Side-chain changes in an antibody Fv directed at a DUF5675 protein

An isoleucine in a surface loop, flanked by a glycine and a phenylalanine, marks the site studied here on a DUF5675 domain-containing protein from Planctomycetota. All structures, and all gains, losses and ties in binding, are computed rather than measured.

Target sequence: MAAVTKNYRVDGRDDYTLTYQKKWNGTYEIHCSRHPHNPQSRSMNDCHLGSDGKVCVASGKEPRSLDKAKAIGMAFAEGYSHYVRTGIFPNGAKRVNV

Starting Fv: VH: EVQLQQSGAELVKPGASVKLSCTASGFTITSYLMHWVKQRPEQGLEWIGRIRASSGETKYDPKFQGKATITADTSSNTAYLQLSSLTSEDTAVYYCARSSNYFYWGQGTTLTVSS VL: DIVLTQSQKFMSTSVGDRVSVTCKASQNIRSYLAWYQQKPGQSPKALIYSASTRASGVPDRFTGSGSGTDFTLTISNVQSEDLAEYFCQQQYTEYFTFGGGTKLEIK

Co-folded model of the target and the binder:
């Protein structure tokens, strides 16, 4: 399955590398291999990133297009940078049309 | 279960200092920012500041610079708020809180500064 | 400082009613807004974060809406236990600020 990798910079300071991989079932997984250091809880419920680098997406909300996957990935990156700075993780799913 | 247990009510004289405590259970304070908030009826809720207990790094609202000192003891899982040079304006309920998606609050500590 | 204004200081309502509490920010804070409930003699409890997401265990009669500068907490089918003060909090910056509060009385 082909994968697409994109680099992002959030707020002019935080660098992300996100890889979008299409699965057999037609959904995309989103993997983050570069992100700022997380100085607080790394629990998936708190930071929305698994220990394997997989971005957490709510069950039943998995993207079925690359464009939607990219929107989720960007929302995650913005939320993660906010979390690192403030300790608050906003609900990223509300910022994407899924 | 996440719980924040704060120290008991304090009655102190103007000019003194006081140190309030907040002991966490259900999580380690090194994994979350710990905050302090002041509440007075006419002034509402005022964020004082926070500590990152893993490093000792603090941030304060400018109104509390020089008034408040936030510390933590990771071995006892406890955050502290020290208030100096107390005046009647420091009479309030003080809350500690942990943040993640929102604040989880302790029960509050009443401080009364009276002659 | 980001100033949050809750223009309604006091509100009175009856069980079963629908009420709305408003919060206006002095600048665009996107959706980084939380709502807290504080019952008499108790500490604040989170109701809503990210403008519209209910905190864990919060009944679905509490809903949040708005973005940018104008935010609303709506309580449908008001219950007697909803007697409380309601505060908004901006979470856009790490220097958090709160609204002045709205006291809800239940007849």

Numbering runs sequentially along each chain. The starting light chain lies against target His82, Ile88, Pro90 and Asn91, while the heavy chain reaches target Pro39 to Ser41, Asp46 and Phe89. Each candidate is built on and compared with the template, the best design so far.

(1) Heavy-chain Y32F/S99G/N101L alters three CDR residues. Tyr32 packs against target Ser41 and Asp46 and hydrogen-bonds to the latter, Ser99 grazes target Thr86 to Ile88, and Asn101 bonds to the target Phe89 backbone. Predicted affinity falls sharply, and no reliable complex emerges. Removing two hydrogen-bonding groups may contribute, but the changes cannot be separated.

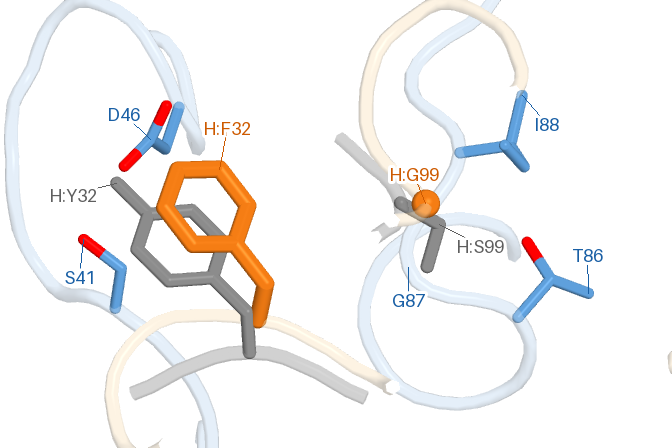
Heavy-chain Y32F/S99G near target Ser41, Asp46 and Thr86 to Ile88, with old side chains gray, new ones orange and target residues blue. The close-ups each come from a single predicted structure, whose polar contacts are dashed; the discussion ignores those that don't recur across predictions.

(2) Heavy-chain S100T/Y102W is combined with light-chain Y49A. Ser100 shares a backbone hydrogen bond with target Phe89, Tyr102 brushes target Ile88, and framework Tyr49 brushes target Phe89 and Asn91. The set is predicted to be harmless, but is not kept. Thr100 makes only faint contact, and Trp102 and Ala49 make none consistently. Heavy-chain Asn101 loses its bond, perhaps offset by new packing of heavy-chain Leu33 against target Thr86.

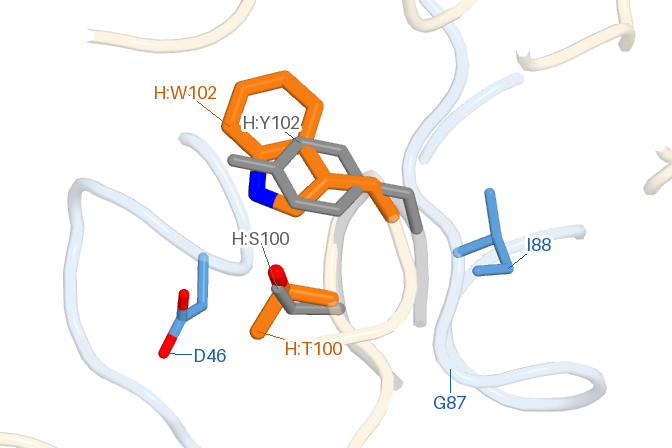
Heavy-chain S100T/Y102W with target Asp46, Gly87 and Ile88.

(3) Light-chain Y92F removes the hydroxyl from a CDR-L3 residue that skims target His82. Predicted binding is essentially unchanged, and the template stays. Phe92 lightly contacts target His82 and Arg85, suggesting that the hydroxyl contributes little.

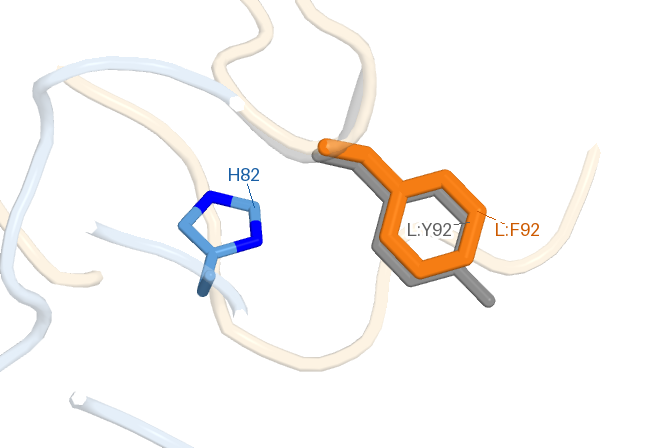
Light-chain Y92F beside target His82.

(4) Heavy-chain S99L enlarges the CDR-H3 serine lying near target Thr86, Gly87 and Ile88. The change is predicted to improve binding and enters the template. Leu99 itself only grazes Thr86 and Ile88, but other contacts shift. Heavy-chain Leu33 packs against target Thr86, heavy-chain Ser100 trades its bond to target Phe89 for one to the Gly87 backbone, and the light-chain Tyr92 backbone bonds to target His82. Light-chain Glu94 leaves Thr86. The benefit is probably indirect, with leucine reseating the surrounding loops.

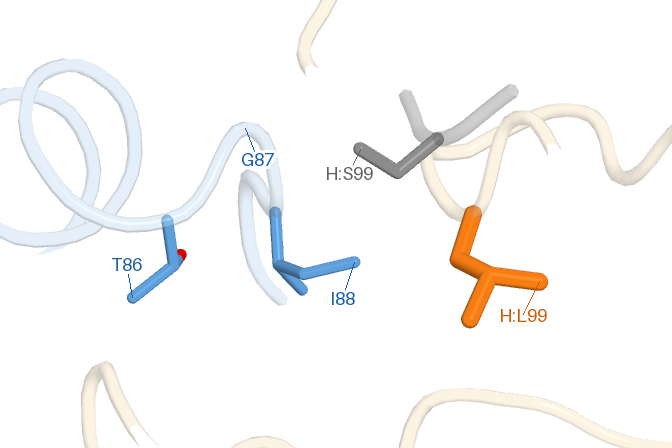
Heavy-chain S99L with target Thr86, Gly87 and Ile88.

(5) Heavy-chain S31D/N101G accompanies light-chain Q91L. Ser31 packs against target Ser41 and pairs with its backbone, Asn101 now lightly touches target Asn45, Asp46 and Gly87 to Phe89, and Gln91 packs against target Ile88 while its backbone bonds to His82. Predicted binding is much weaker, with no dependable model of the complex. Glycine may loosen CDR-H3, or leucine may fit poorly beside Ile88.

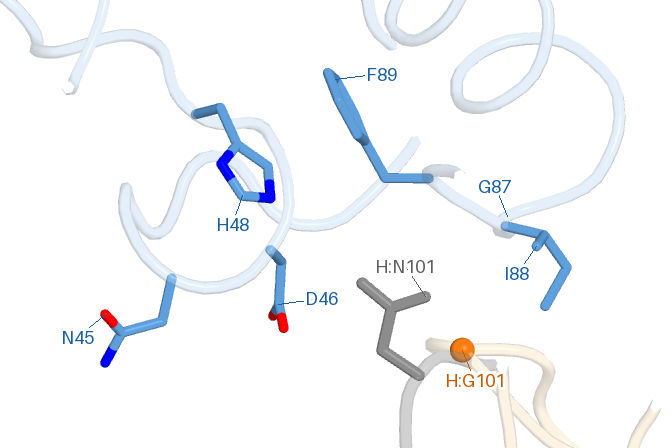
Heavy-chain N101G among target Asn45, Asp46, His48 and Gly87 to Phe89.

(6) Heavy-chain R52L/S54I/N101W introduces three hydrophobic side chains. Arg52 in CDR-H2 packs against target Pro39 and bonds to Gln40 and the Val84 backbone. Ser54 skims target Pro39, and Asn101 borders the Ile88 loop. The combination is predicted to impair binding. The Fv docks differently, with Leu52 grazing target Arg85, Ile54 against Thr86 and Trp101 against Met74. The added bulk may not fit the earlier arrangement.

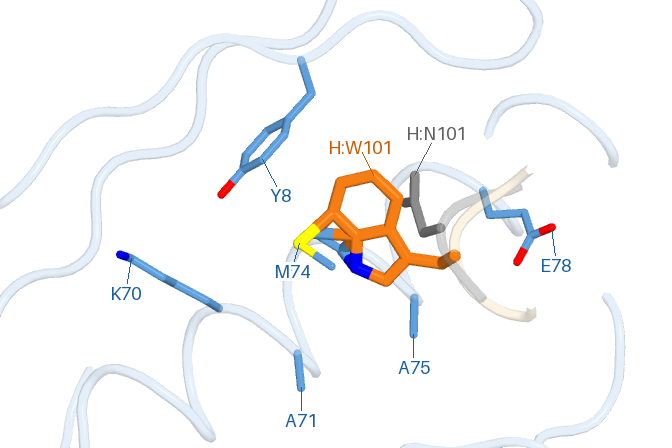
Heavy-chain N101W near target Lys70, Ala71, Met74 and Glu78, with the old binder superposed on the new pose.

(7) Heavy-chain S54Y/N101L is joined by light-chain Q91I. Ser54 and Asn101 touch the target only lightly, whereas Gln91 engages target His82 and Ile88. This set is predicted to be very harmful. Ile91 preserves those contacts, Leu101 packs against target Asn45, and Tyr54 finds no stable partner. Heavy-chain Phe103 gains packing on target Ile88, but heavy-chain Ser100 loses its bond to Gly87, so CDR-H3 may be displaced.

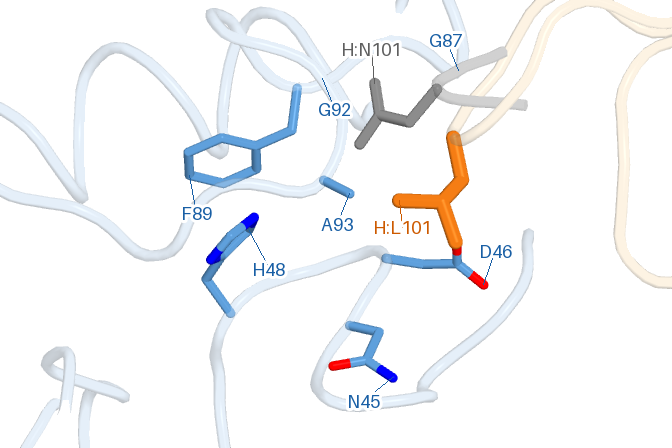
Heavy-chain N101L with target Asn45, Asp46, Gly87 and Phe89.

(8) Heavy-chain S31K/R52Y comes with light-chain Y92E. Ser31 contacts target Ser41, Arg52 contacts target Pro39, Gln40 and Val84, and the Tyr92 backbone bonds to target His82. Predicted affinity falls. Lys31 and Glu92 retain the old contacts, while Tyr52 packs against Pro39 and Gln40 and bonds to the target Val84 and Arg85 backbones. The cost may lie elsewhere, as heavy-chain Tyr32 stops packing against target Asp46 and heavy-chain Ser100 releases Gly87.

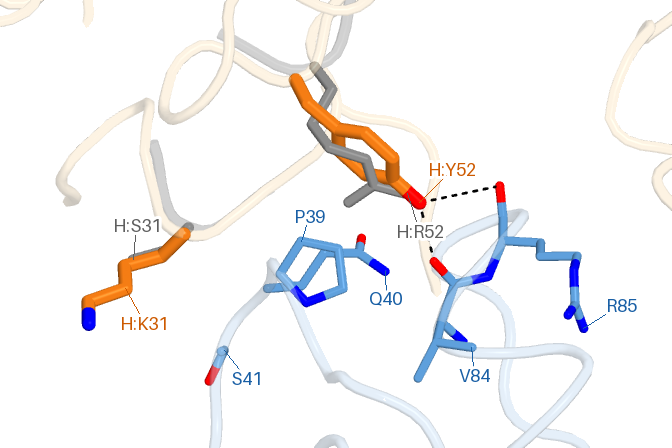
Heavy-chain S31K/R52Y with target Pro39 to Ser41, Val84 and Arg85.

(9) Light-chain S50P replaces a CDR-L2 serine that packs against target Asn91 and bonds to its backbone. This single change is predicted to diminish binding greatly, and no credible docking results. Proline has neither a hydroxyl nor a backbone NH to donate, and it restricts the loop's shape. Either effect could be responsible.

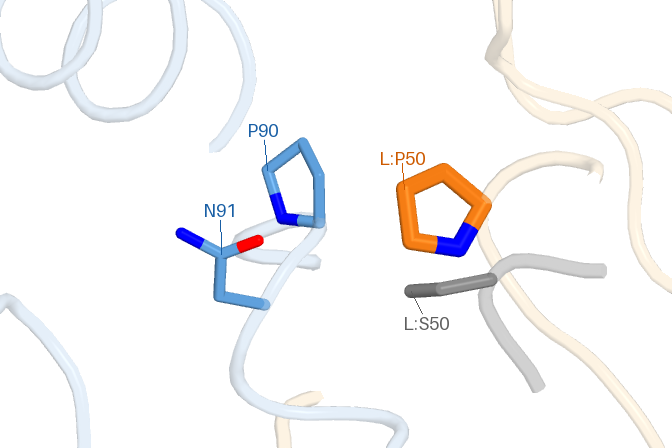
Light-chain S50P beside target Pro90 and Asn91.

(10) Light-chain Y92F returns, now on a template where the Tyr92 backbone bonds to target His82. Predicted affinity holds level, and tyrosine is retained. Phe92 makes the same bond, as expected for a contact that needs no hydroxyl.

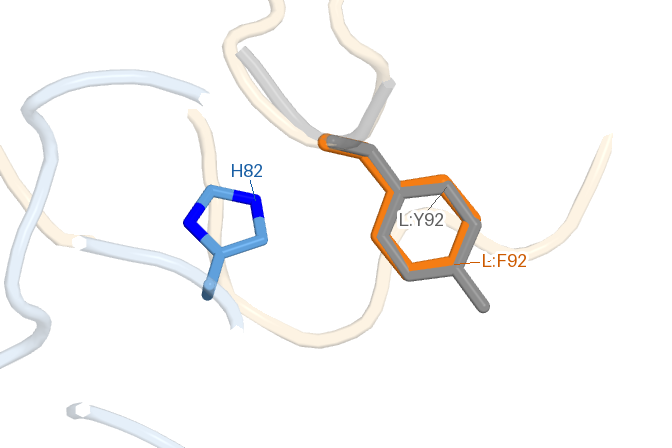
Light-chain Y92F with target His82.

(11) Heavy-chain Y32K puts a positive charge in place of the CDR-H1 ring that rests against target Ser41 and Asp46 and bonds to Asp46. Predicted binding is far weaker. Lys32 forms a salt bridge with Asp46, and light-chain Thr53 bonds to target Asn91. However, the ring's packing disappears, along with heavy-chain Ser31 packing on Ser41 and the heavy-chain Ser100 bond to Gly87. Charge pairing apparently cannot replace the tyrosine's shape.

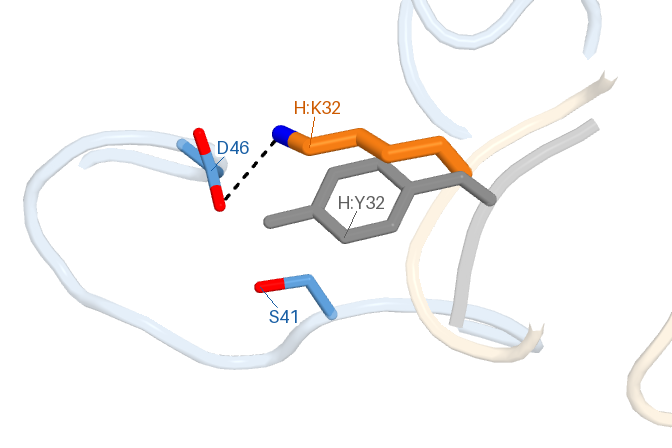
Heavy-chain Y32K with target Ser41 and Asp46.

(12) Heavy-chain R52E/N101Y is paired with light-chain Q91N. Arg52 bonds to target Gln40 and Val84, Asn101 borders the target Ile88 loop, and Gln91 packs against Ile88 itself. The changes are predicted to impair binding severely, leaving the complex unresolved. Charge reversal, crowding and shortened reach are all possible causes.

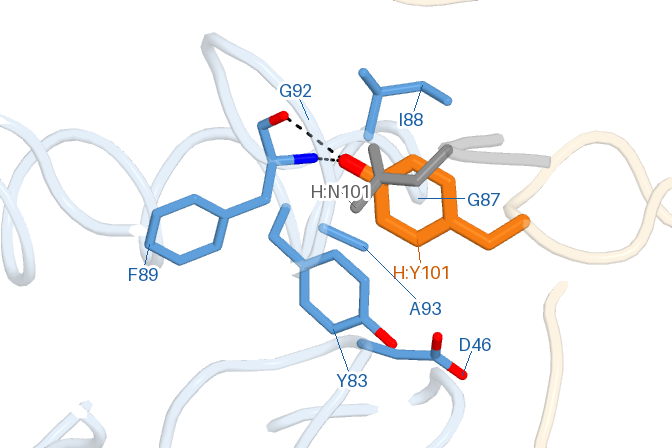
Heavy-chain N101Y near target Asp46, Tyr83 and Gly87 to Phe89.

(13) Heavy-chain R52K/L99P is combined with light-chain F96L. Arg52 lies against target Pro39, Leu99 grazes target Thr86 and Ile88, and Phe96 packs against both. Predicted affinity falls steeply, and no trustworthy pose is found. Proline may distort CDR-H3 while the smaller Leu96 covers less surface, although neither is tested alone.

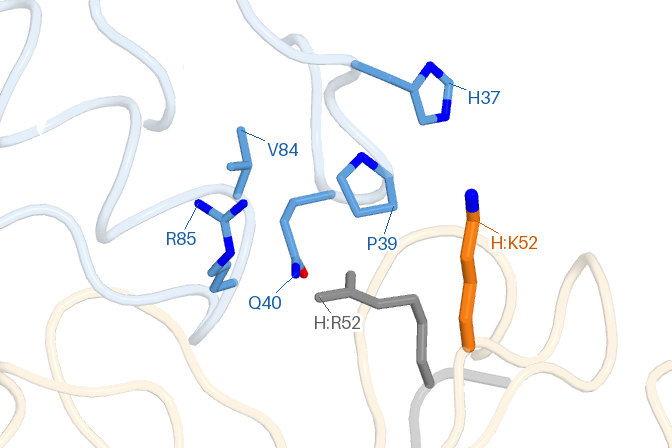
Heavy-chain R52K with target Pro39, Gln40, Val84 and Arg85.

(14) Heavy-chain S31D alone adds a negative charge where serine meets target Ser41. It is predicted to be harmless, though it is not adopted. Asp31 keeps the packing and backbone bond, and light-chain Thr53 bonds to target Asn91. This tolerance suggests that the loss in candidate 5 involves its other changes.

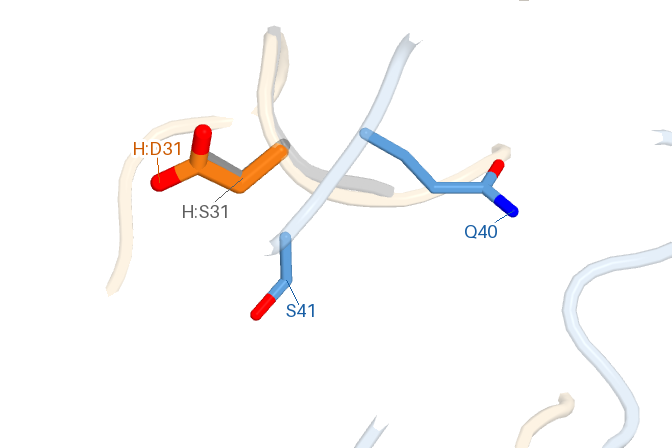
Heavy-chain S31D beside target Gln40 and Ser41.

(15) Heavy-chain R52L/S54A accompanies light-chain Y49W. Arg52 contacts target Pro39, Gln40 and Val84, Ser54 skims Pro39, and Tyr49 has no consistent partner in this template. The set is predicted to boost binding and is kept. Leu52 packs against Pro39 without arginine's hydrogen bonds, Ala54 makes no stable contact, and heavy-chain Leu33 gains packing on target Gln40. Trp49 covers target Pro90 and Gly92, a plausible fit for a broad ring. No change can be credited alone, and R52L also appears in the weaker candidate 6.

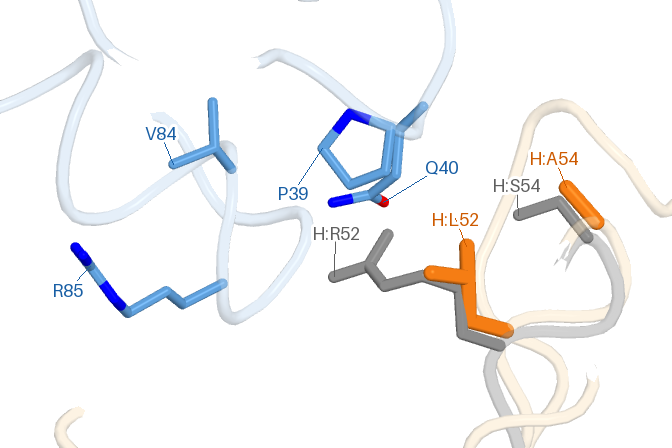
Heavy-chain R52L/S54A with target Pro39, Gln40, Val84 and Arg85.

Candidate 15 is the best design overall, carrying heavy-chain R52L/S54A/S99L and light-chain Y49W. Its interface is confidently modelled, and its predicted binding is much stronger than that of the starting Fv.

Final Fv: VH: EVQLQQSGAELVKPGASVKLSCTASGFTITSYLMHWVKQRPEQGLEWIGRILAASGETKYDPKFQGKATITADTSSNTAYLQLSSLTSEDTAVYYCARLSNYFYWGQGTTLTVSS VL: DIVLTQSQKFMSTSVGDRVSVTCKASQNIRSYLAWYQQKPGQSPKALIWSASTRASGVPDRFTGSGSGTDFTLTISNVQSEDLAEYFCQQQYTEYFTFGGGTKLEIK

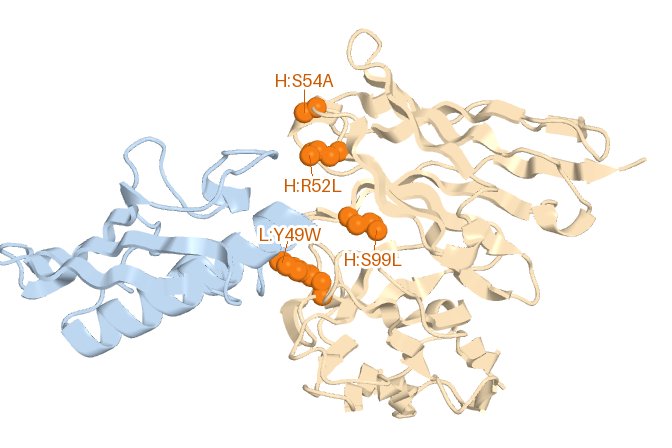
The final complex, with the target pale blue, the binder pale orange and side chains that differ from the start as orange spheres.

The predictions favor nonpolar packing around the target's loops, supported by backbone hydrogen bonds. In the heavy chain, this means Tyr32 against target Ser41 and Asp46, Leu33 against Gln40 and Thr86, Ser100 bonding to Gly87, and Leu99, the only individually demonstrated gain. In the light chain, it means Tyr32 across target His82, Ile88 and Pro90, Phe96 against Thr86, and a small polar Ser50 at Asn91. Light-chain Trp49 and heavy-chain Leu52 and Ala54 are supported as a group. Heavy-chain position 31 accepts aspartate and light-chain position 92 accepts phenylalanine, probably because both bond through backbone.

The predictions disfavor lysine at heavy-chain position 32 and proline at light-chain position 50. They also lean toward keeping heavy-chain Asn101, which ends up bonded to the target Asn45 backbone, and light-chain Gln91. Every candidate replacing either is predicted to bind more weakly, though always with other changes present.